Edits to a minibinder against a Blastocystis HIT domain-containing protein

The target is a HIT domain-containing protein from Blastocystis sp. subtype 1.

Target sequence: MMHPGCAVRAMATGESTLFEKIANKSIPSKLLFEDDVCCAFYDVHPCAPVHFLVVPKKCENLTQLRYMRDDQEALVGHLMHVASKLAIREGLGDGYRIVVNDGKDALQSVFHLHIHVIGGKKCGWPPI

Starting binder: SHLSASELRVNLEIVERLVELARPAVARRRAGLPPITPEEARARGEAAFNGDYTEENYRELLRIADELRRELRAQ

The two are predicted to dock like this:
């Protein structure tokens, strides 16, 4: 069965995702961080005083977290580590929240794995 | 493009927001003013806005937005 949505269609055509275009600088954006495998940039619609995304530079199969392969554990662990170091650098030492949205009920809108880092204010509970 | 209308709208919204963030930075550059500092951007509530955008960045963002609008109208 073909996977629904833009992610399946983009993979089938070889078309870059929006976040791949940001990562390779085809779409100009201010990068907060960049290394060989990932980058980070501020969310354009922040929900808190500090709100940024950490993404792998290449989407490949990582349209959603559920499609992570076993050989990508080091990559995703690295994304988490980068997220935590950037959170401290951005002044979130008193706390932050990390969110990964997977699928329709999570309101995922870009099918390229992205880790939200959200902070700079007291968060609410329950989380939704 | 092979993107659905909803995917195109999300992409367009993001690119249009990037245009809005770039516009004041380009206006300052055109006026010969230094870029706003990260501290000034935060004071305005615009953490993503930092004044690093060039004229070429702005024109490219506008071009990408126009392309997305054309694709959306073709849906």
């Amino acid at each position: 069965m073909m996977h629904p949505g833009c992610a399946v269609r983009a993979m089938a055509t070889g078309e870059s995702t929006l976040f791949e275009k940001i990562a390779n600088k085809s779409i100009p954006s201010k990068l907060l961080f960049e290394d060989d495998v990932c980058c980070a940039f501020y969310d354009v619609h922040p929900c808190a005083p500090v709100h940024f995304l950490v993404v792998p530079k290449k989407c490949e199969n990582l349209t959603q977290l559920r499609y992570m392969r076993d050989d990508q554990e080091a990559l995703v662990g690295h994304l988490m580590h980068v997220a935590s170091k950037l959170a401290i650098r951005e002044g979130l030492g008193d706390g932050y929240r990390i969110v990964v949205n997977d699928g329709k009920d999570a309101l995922q809108s870009v099918f390229h794995l992205h880790i939200h880092v959200i902070g700079g204010k007291k968060c609410g509970w329950p989380p939704i | 493009s092979h993107l659905s209308a909803s995917e195109l709208r999300v992409n367009l919204e993001i690119v249009e927001r990037l245009v809005e963030l770039a516009r004041p930075a380009v206006a300052r550059r055109r006026a010969g003013l230094p870029p706003i500092t990260p501290e000034e951007a935060r004071a305005r509530g615009e953490a993503a806005f930092n004044g690093d955008y060039t004229e070429e960045n702005y024109r490219e963002l506008l071009r990408i937005a126009d392309e997305l609008r054309r694709e959306l109208r073709a849906q």

Every structure and binding outcome described here is a computational prediction, and none has been measured.

The first trial is R17Y, and predicted affinity falls sharply. In the binder's first helix, R17 lies against target V44 and H45 and hydrogen-bonds to the V44 backbone. With tyrosine, no reliable binding pose emerges. A rigid ring probably cannot reproduce the way arginine's flexible chain fits along this loop.

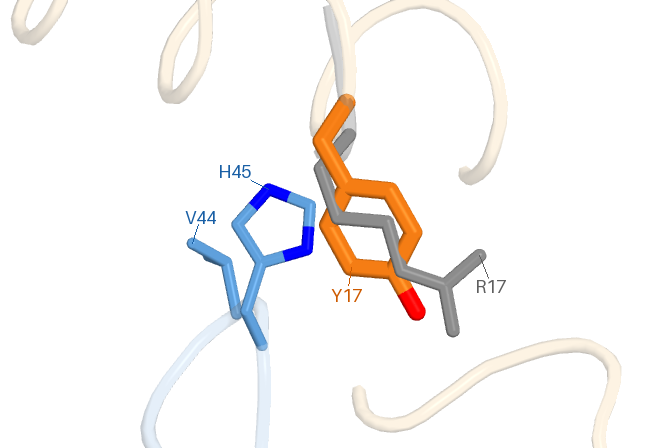
R17Y beside target V44 and H45, with the old side chain gray, the new one orange and target residues blue. In every panel, a dashed line is a polar contact in that particular model; the discussion ignores those that don't recur across predictions.

Trial 2 makes S4T+L18Y+N57Q+E60I, and predicted affinity is much higher. Binder L18 in the first helix reached only target V44, whereas tyrosine also covers I22 and S29 and hydrogen-bonds to S29. In the third helix, Q57 and I60 still rest on target P28, whose nonpolar ring should suit isoleucine better than glutamate. Position 4 makes no lasting contact either way, and binder E7 loses its salt bridge to target R9. The tyrosine is an appealing explanation, though its share is not isolated. All four edits carry forward.

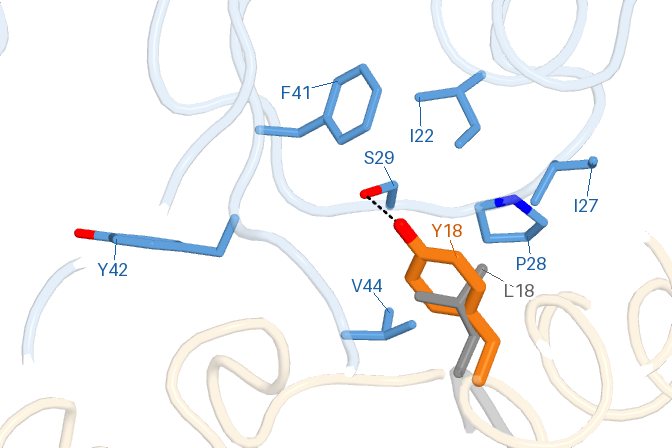
L18Y among target I22, S29, V44 and their neighbors.

With T4L+N11M+G45L+Q57W in trial 3, the modelled interface deteriorates badly. Binder N11 had packed against target L18 and Q57 against P28, while loop residues T4 and G45 had no stable contacts. The variant cannot be placed with confidence, so the cause is unclear, and the edits are dropped.

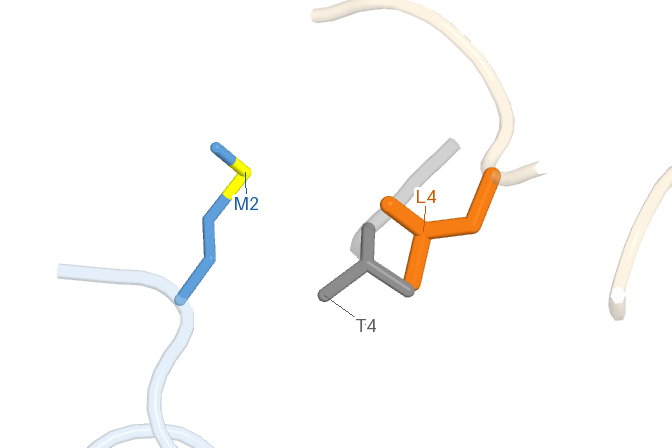
T4L near target M2, with the variant laid onto the earlier design's pose.

Trial 4 tests F49Q alone, and predicted affinity rises. The phenylalanine, in the loop between the binder's second and third helices, had no consistent partner on the target. Glutamine hydrogen-bonds to the backbone of target D43, although binder I14 loses its packing on V44. A polar side chain seems better suited to this exposed stretch of backbone, and Q49 joins the best design so far.

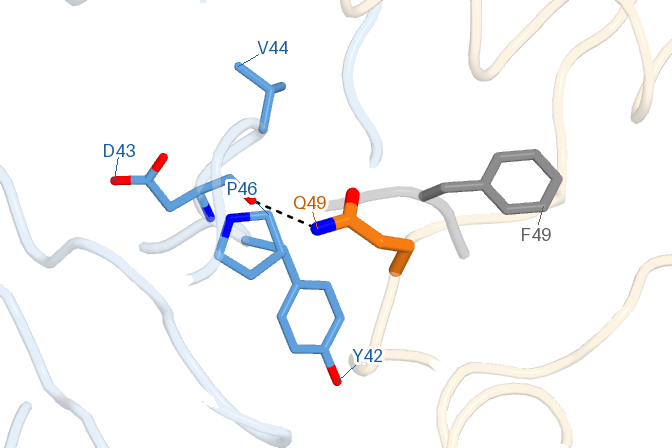
F49Q near target Y42, D43, V44 and P46, with the old binder laid onto the new pose.

A47K, in trial 5, gives a much lower predicted affinity. The alanine, in the same binder loop, nestles against target P46 and P49, while lysine keeps only P46. Binder Q49 picks up target Y42, but P38 and A48 leave that ring, and binder R42 leaves target V50. The long, charged chain probably displaces both the loop and the second helix. Alanine stays.

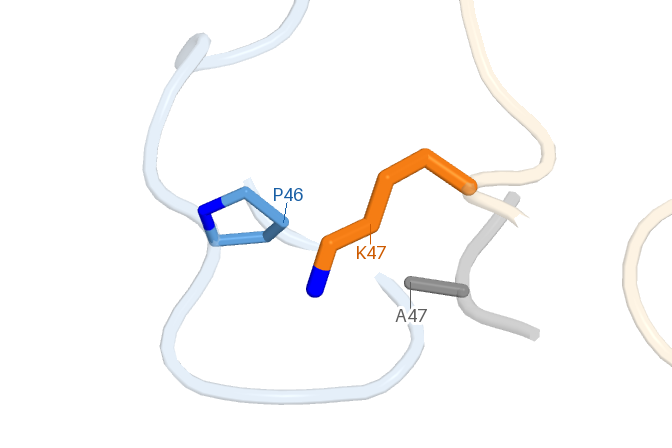
A47K beside target P46, with the old binder laid onto the new pose.

Trial 6 combines I14F+Y18L+A47M+I64F, and predicted affinity drops steeply. Both phenylalanines gain contacts: F14 extends from target L18 to F19, I22, F41 and V44, and F64 from I27 to K21 and S26. However, leucine at 18 gives up target I22 and S29, and M47 misses P49. The backbone hydrogen bond from binder A48 to target P49 also goes, as does the second helix's packing on Y42 and V50. The extra aromatic contact apparently does not make up for these losses, and the set is discarded.

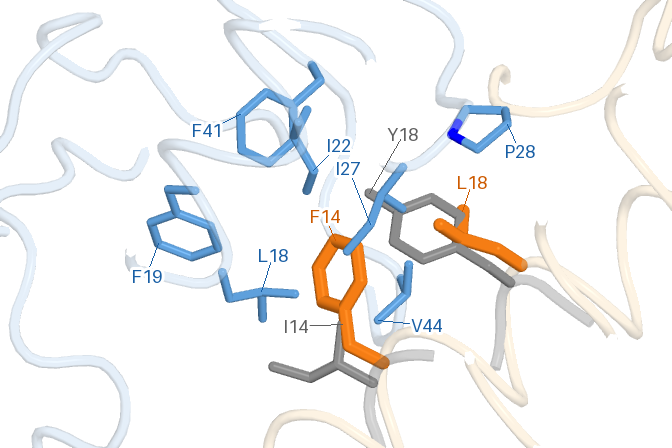
Y18L and I14F among target L18, F19, I22, F41 and V44.

In trial 7, V10T+A48M+D52P+L61E lowers predicted affinity greatly, leaving no trustworthy pose. Previously, binder V10 met target S109, A48 met Y42 and P49, D52 formed a salt bridge with K30, and L61 lay on P28. Crowding at 48, a lost charge at 52 or a new charge against proline at 61 could each contribute. None of the edits is kept.

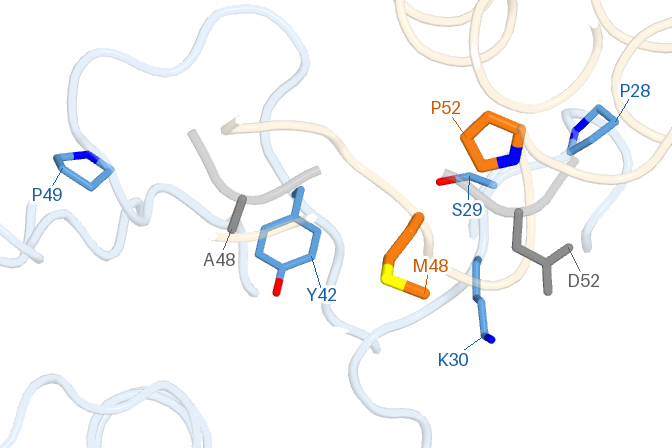
A48M and D52P near target K30, Y42 and P49, with the variant laid onto the earlier design's pose.

Trial 8 introduces L3I+E13N+R42T+Q57F, and the modelled interface is far poorer. The original residues touched target E15, H45, V50 and P28, respectively, with binder E13 also hydrogen-bonding to H45. The shorter side chains at 13 and 42 may not reach their partners, but without a credible pose this is conjecture. The best design so far is unchanged.

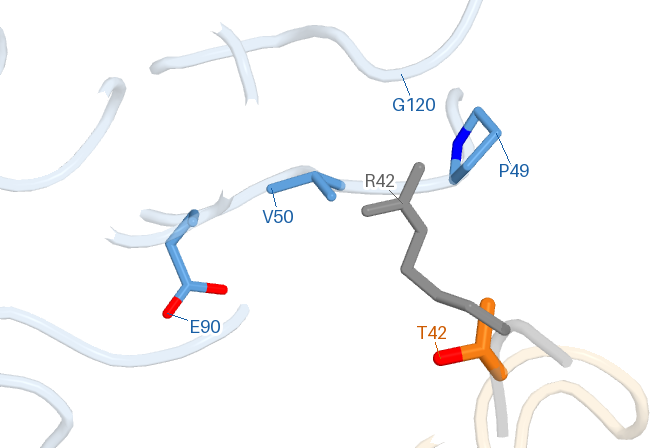
R42T near target P49, V50, E90 and G120, with the variant laid onto the earlier design's pose.

For L3F+P38A+R42Q+D52E, trial 9, predicted affinity is far lower. Binder F3 meets target E15 as leucine did. In the second helix, A38 lets go of target Y42, and Q42 merely grazes P49 where arginine packed on V50. E52 keeps its negative charge yet loses the salt bridge to target K30, so geometry appears to matter as well as charge. Binder A47 and A48 also lose packing, and E71 comes near the like-charged target E15. These edits are set aside.

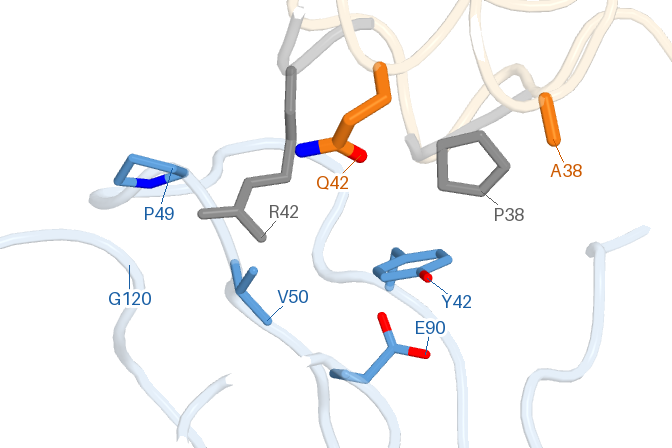
R42Q and P38A near target Y42, P49, V50 and E90.

Trial 10 is L3V+R17Y+N50E+Y53M, and predicted affinity again falls a long way. Binder L3 had contacted target E15, R17 had contacted V44 and H45, N50 lay against K30, and Y53 brushed P28. No convincing pose remains. R17Y did this alone in trial 1, so the other edits cannot be judged, and none carries forward.

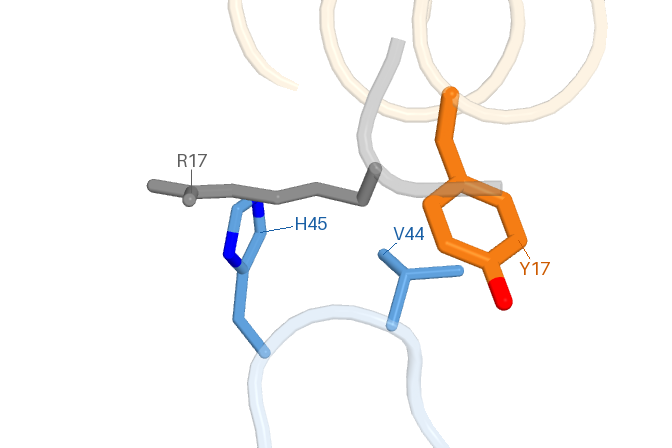
R17Y beside target V44 and H45.

Trial 11, I14E+R17Y+R42A+Q49H, brings a severe deterioration of the modelled interface, which no longer settles into a dependable pose. Besides repeating R17Y, it puts a charge where binder I14 packed on target L18, removes the arginine that reached V50, and replaces the glutamine bonded to D43. Any of these could cost something, and the variant is dropped.

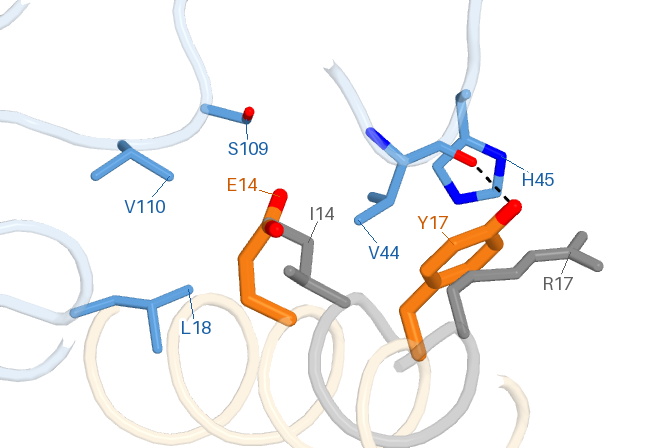
I14E and R17Y near target L18, V44, H45, S109 and V110.

In trial 12, V10T+L21I+P24E+T54D raises predicted affinity. Binder T10 packs on target S109 as valine did, position 21 still only skims V44, and positions 24 and 54 have no lasting contact before or after. The gains lie elsewhere, around target K30: binder D52 hydrogen-bonds to it through its backbone, Y53 packs on it, and Q57 adds a hydrogen bond. Binder Q49 loses its bond to D43. The edits may act indirectly by reshaping the binder, though none can be credited alone. This becomes the best design so far.

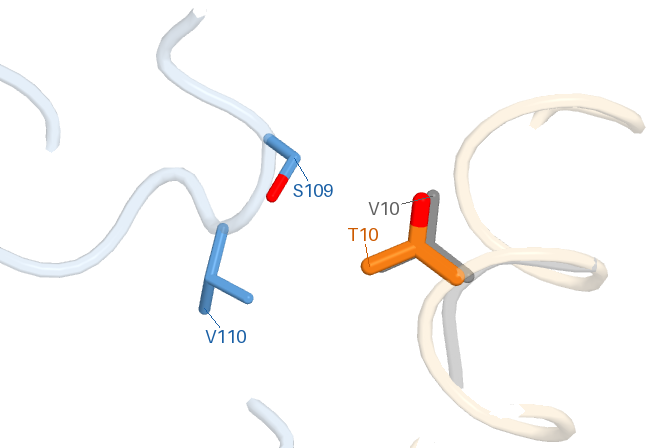
V10T beside target S109 and V110.

Trial 13 tries N11M+E13I+V15A+P38E, and predicted affinity is markedly lower. Binder M11 keeps the contact with target L18, position 13 remains marginal at H45, and A15 loses valine's light touch on L18. E38 replaces proline's packing on target Y42 with a hydrogen bond. Binder I21 gains V44, but H2 leaves target T13, R42 leaves V50, and E7 loses the salt bridge it had regained with R9. These scattered losses suggest a shifted binder, and the edits are not retained.

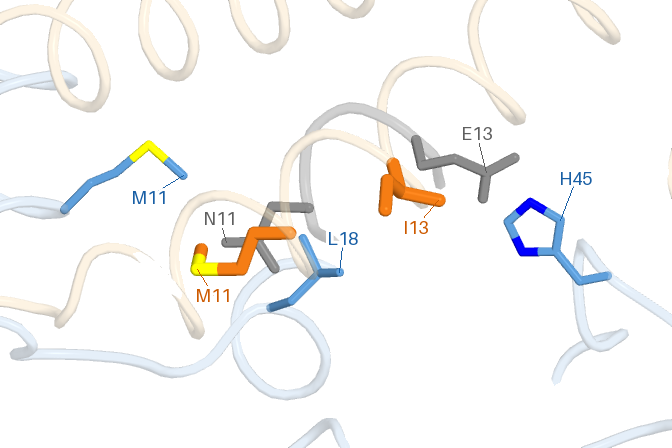
N11M and E13I near target M11, L18 and H45.

With L3I+P38R+A47F+N50H in trial 14, predicted affinity falls heavily. Binder R38 hydrogen-bonds to target Y42 and forms a salt bridge with E90, and E7 and Q49 gain packing. Against that, I3 loses target E15, H50 loses K30, and F47 misses P49, as lysine and methionine did. Binder H2 leaves T13, R42 leaves V50, and the A48 backbone bond breaks. The new polar contacts seem a poor exchange for the close fit, and the set is dropped.

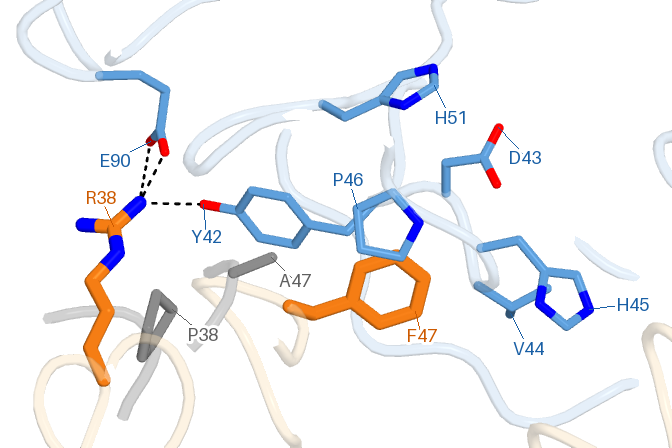
A47F and P38R near target Y42, P46 and E90.

Trial 15 makes the single edit Q57W, and the modelled interface deteriorates sharply. Glutamine packed on target P28 and hydrogen-bonded to K30. Tryptophan spreads across P28, S29 and K30 but forfeits that bond. Binder A47 gains target Y42, while P38 loses it, and both A47 and A48 lose their hold on P49. The bulky ring probably levers the loop out of place, so glutamine stays.

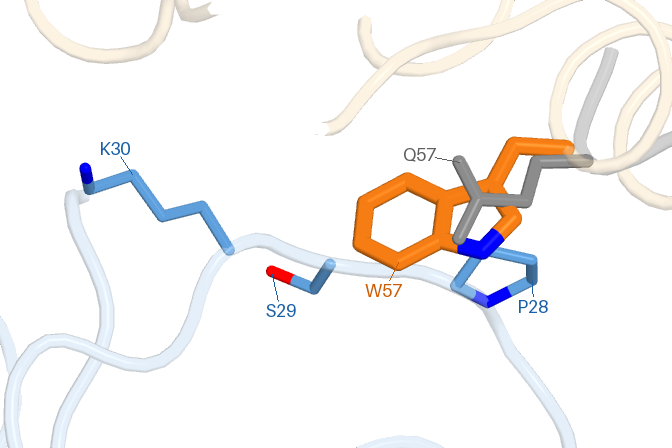
Q57W against target P28, S29 and K30.

Trial 16 is E13Q+R17S+P38I+R42K, and predicted affinity is much lower. Binder Q13 remains marginal at target H45, and I38 still packs on Y42. S17 keeps V44 and swaps packing on H45 for a hydrogen bond, while K42 trades V50 for a salt bridge with E90. Despite new contacts from binder E7, A47 and Y53, the loop loses its grip on target P49 and the D52 backbone bond to K30. Those losses may outweigh the gains, and the edits are discarded.

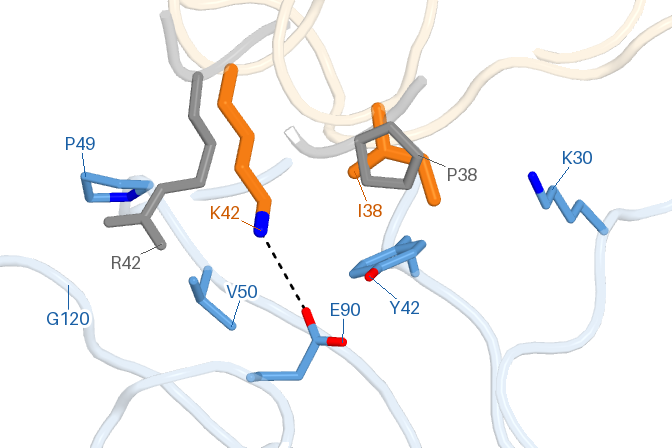
R42K and P38I near target Y42, P49, V50 and E90.

The best design overall comes from trial 12 and carries S4T+V10T+L18Y+L21I+P24E+F49Q+T54D+N57Q+E60I. Its modelled interface is confident, and its predicted affinity is far higher than that of the starting binder.

Final binder: SHLTASELRTNLEIVERYVEIAREAVARRRAGLPPITPEEARARGEAAQNGDYDEEQYRILLRIADELRRELRAQ

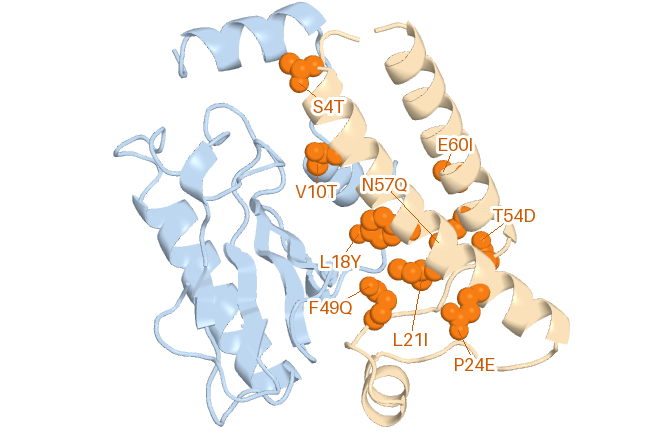
The whole final complex, with the target pale blue, the binder pale orange and side chains that differ from the start as orange spheres.

The predictions favor a first helix with arginine at 17 along target V44 and H45, tyrosine at 18 spanning I22, S29 and V44, and a nonpolar residue at 14 against target L18. In the third helix, they favor aliphatic side chains at 60, 61 and 64 over target P28 and I27, with glutamine at 57 joining binder N50, D52 and Y53 around target K30. Binder P38 and R42 hold target Y42 and V50, and alanines at 47 and 48 let the loop lie close to target P49. Glutamine is preferred to phenylalanine at 49, even though its hydrogen bond does not persist.

The clearest things to avoid, each tested alone, are tyrosine at 17, lysine at 47 and tryptophan at 57. Combined edits also argue against other large residues at 47 and against replacing P38 or R42. In these models, extra aromatic contact or a salt bridge to target E90 never makes up for losing the loop's close fit against target P49.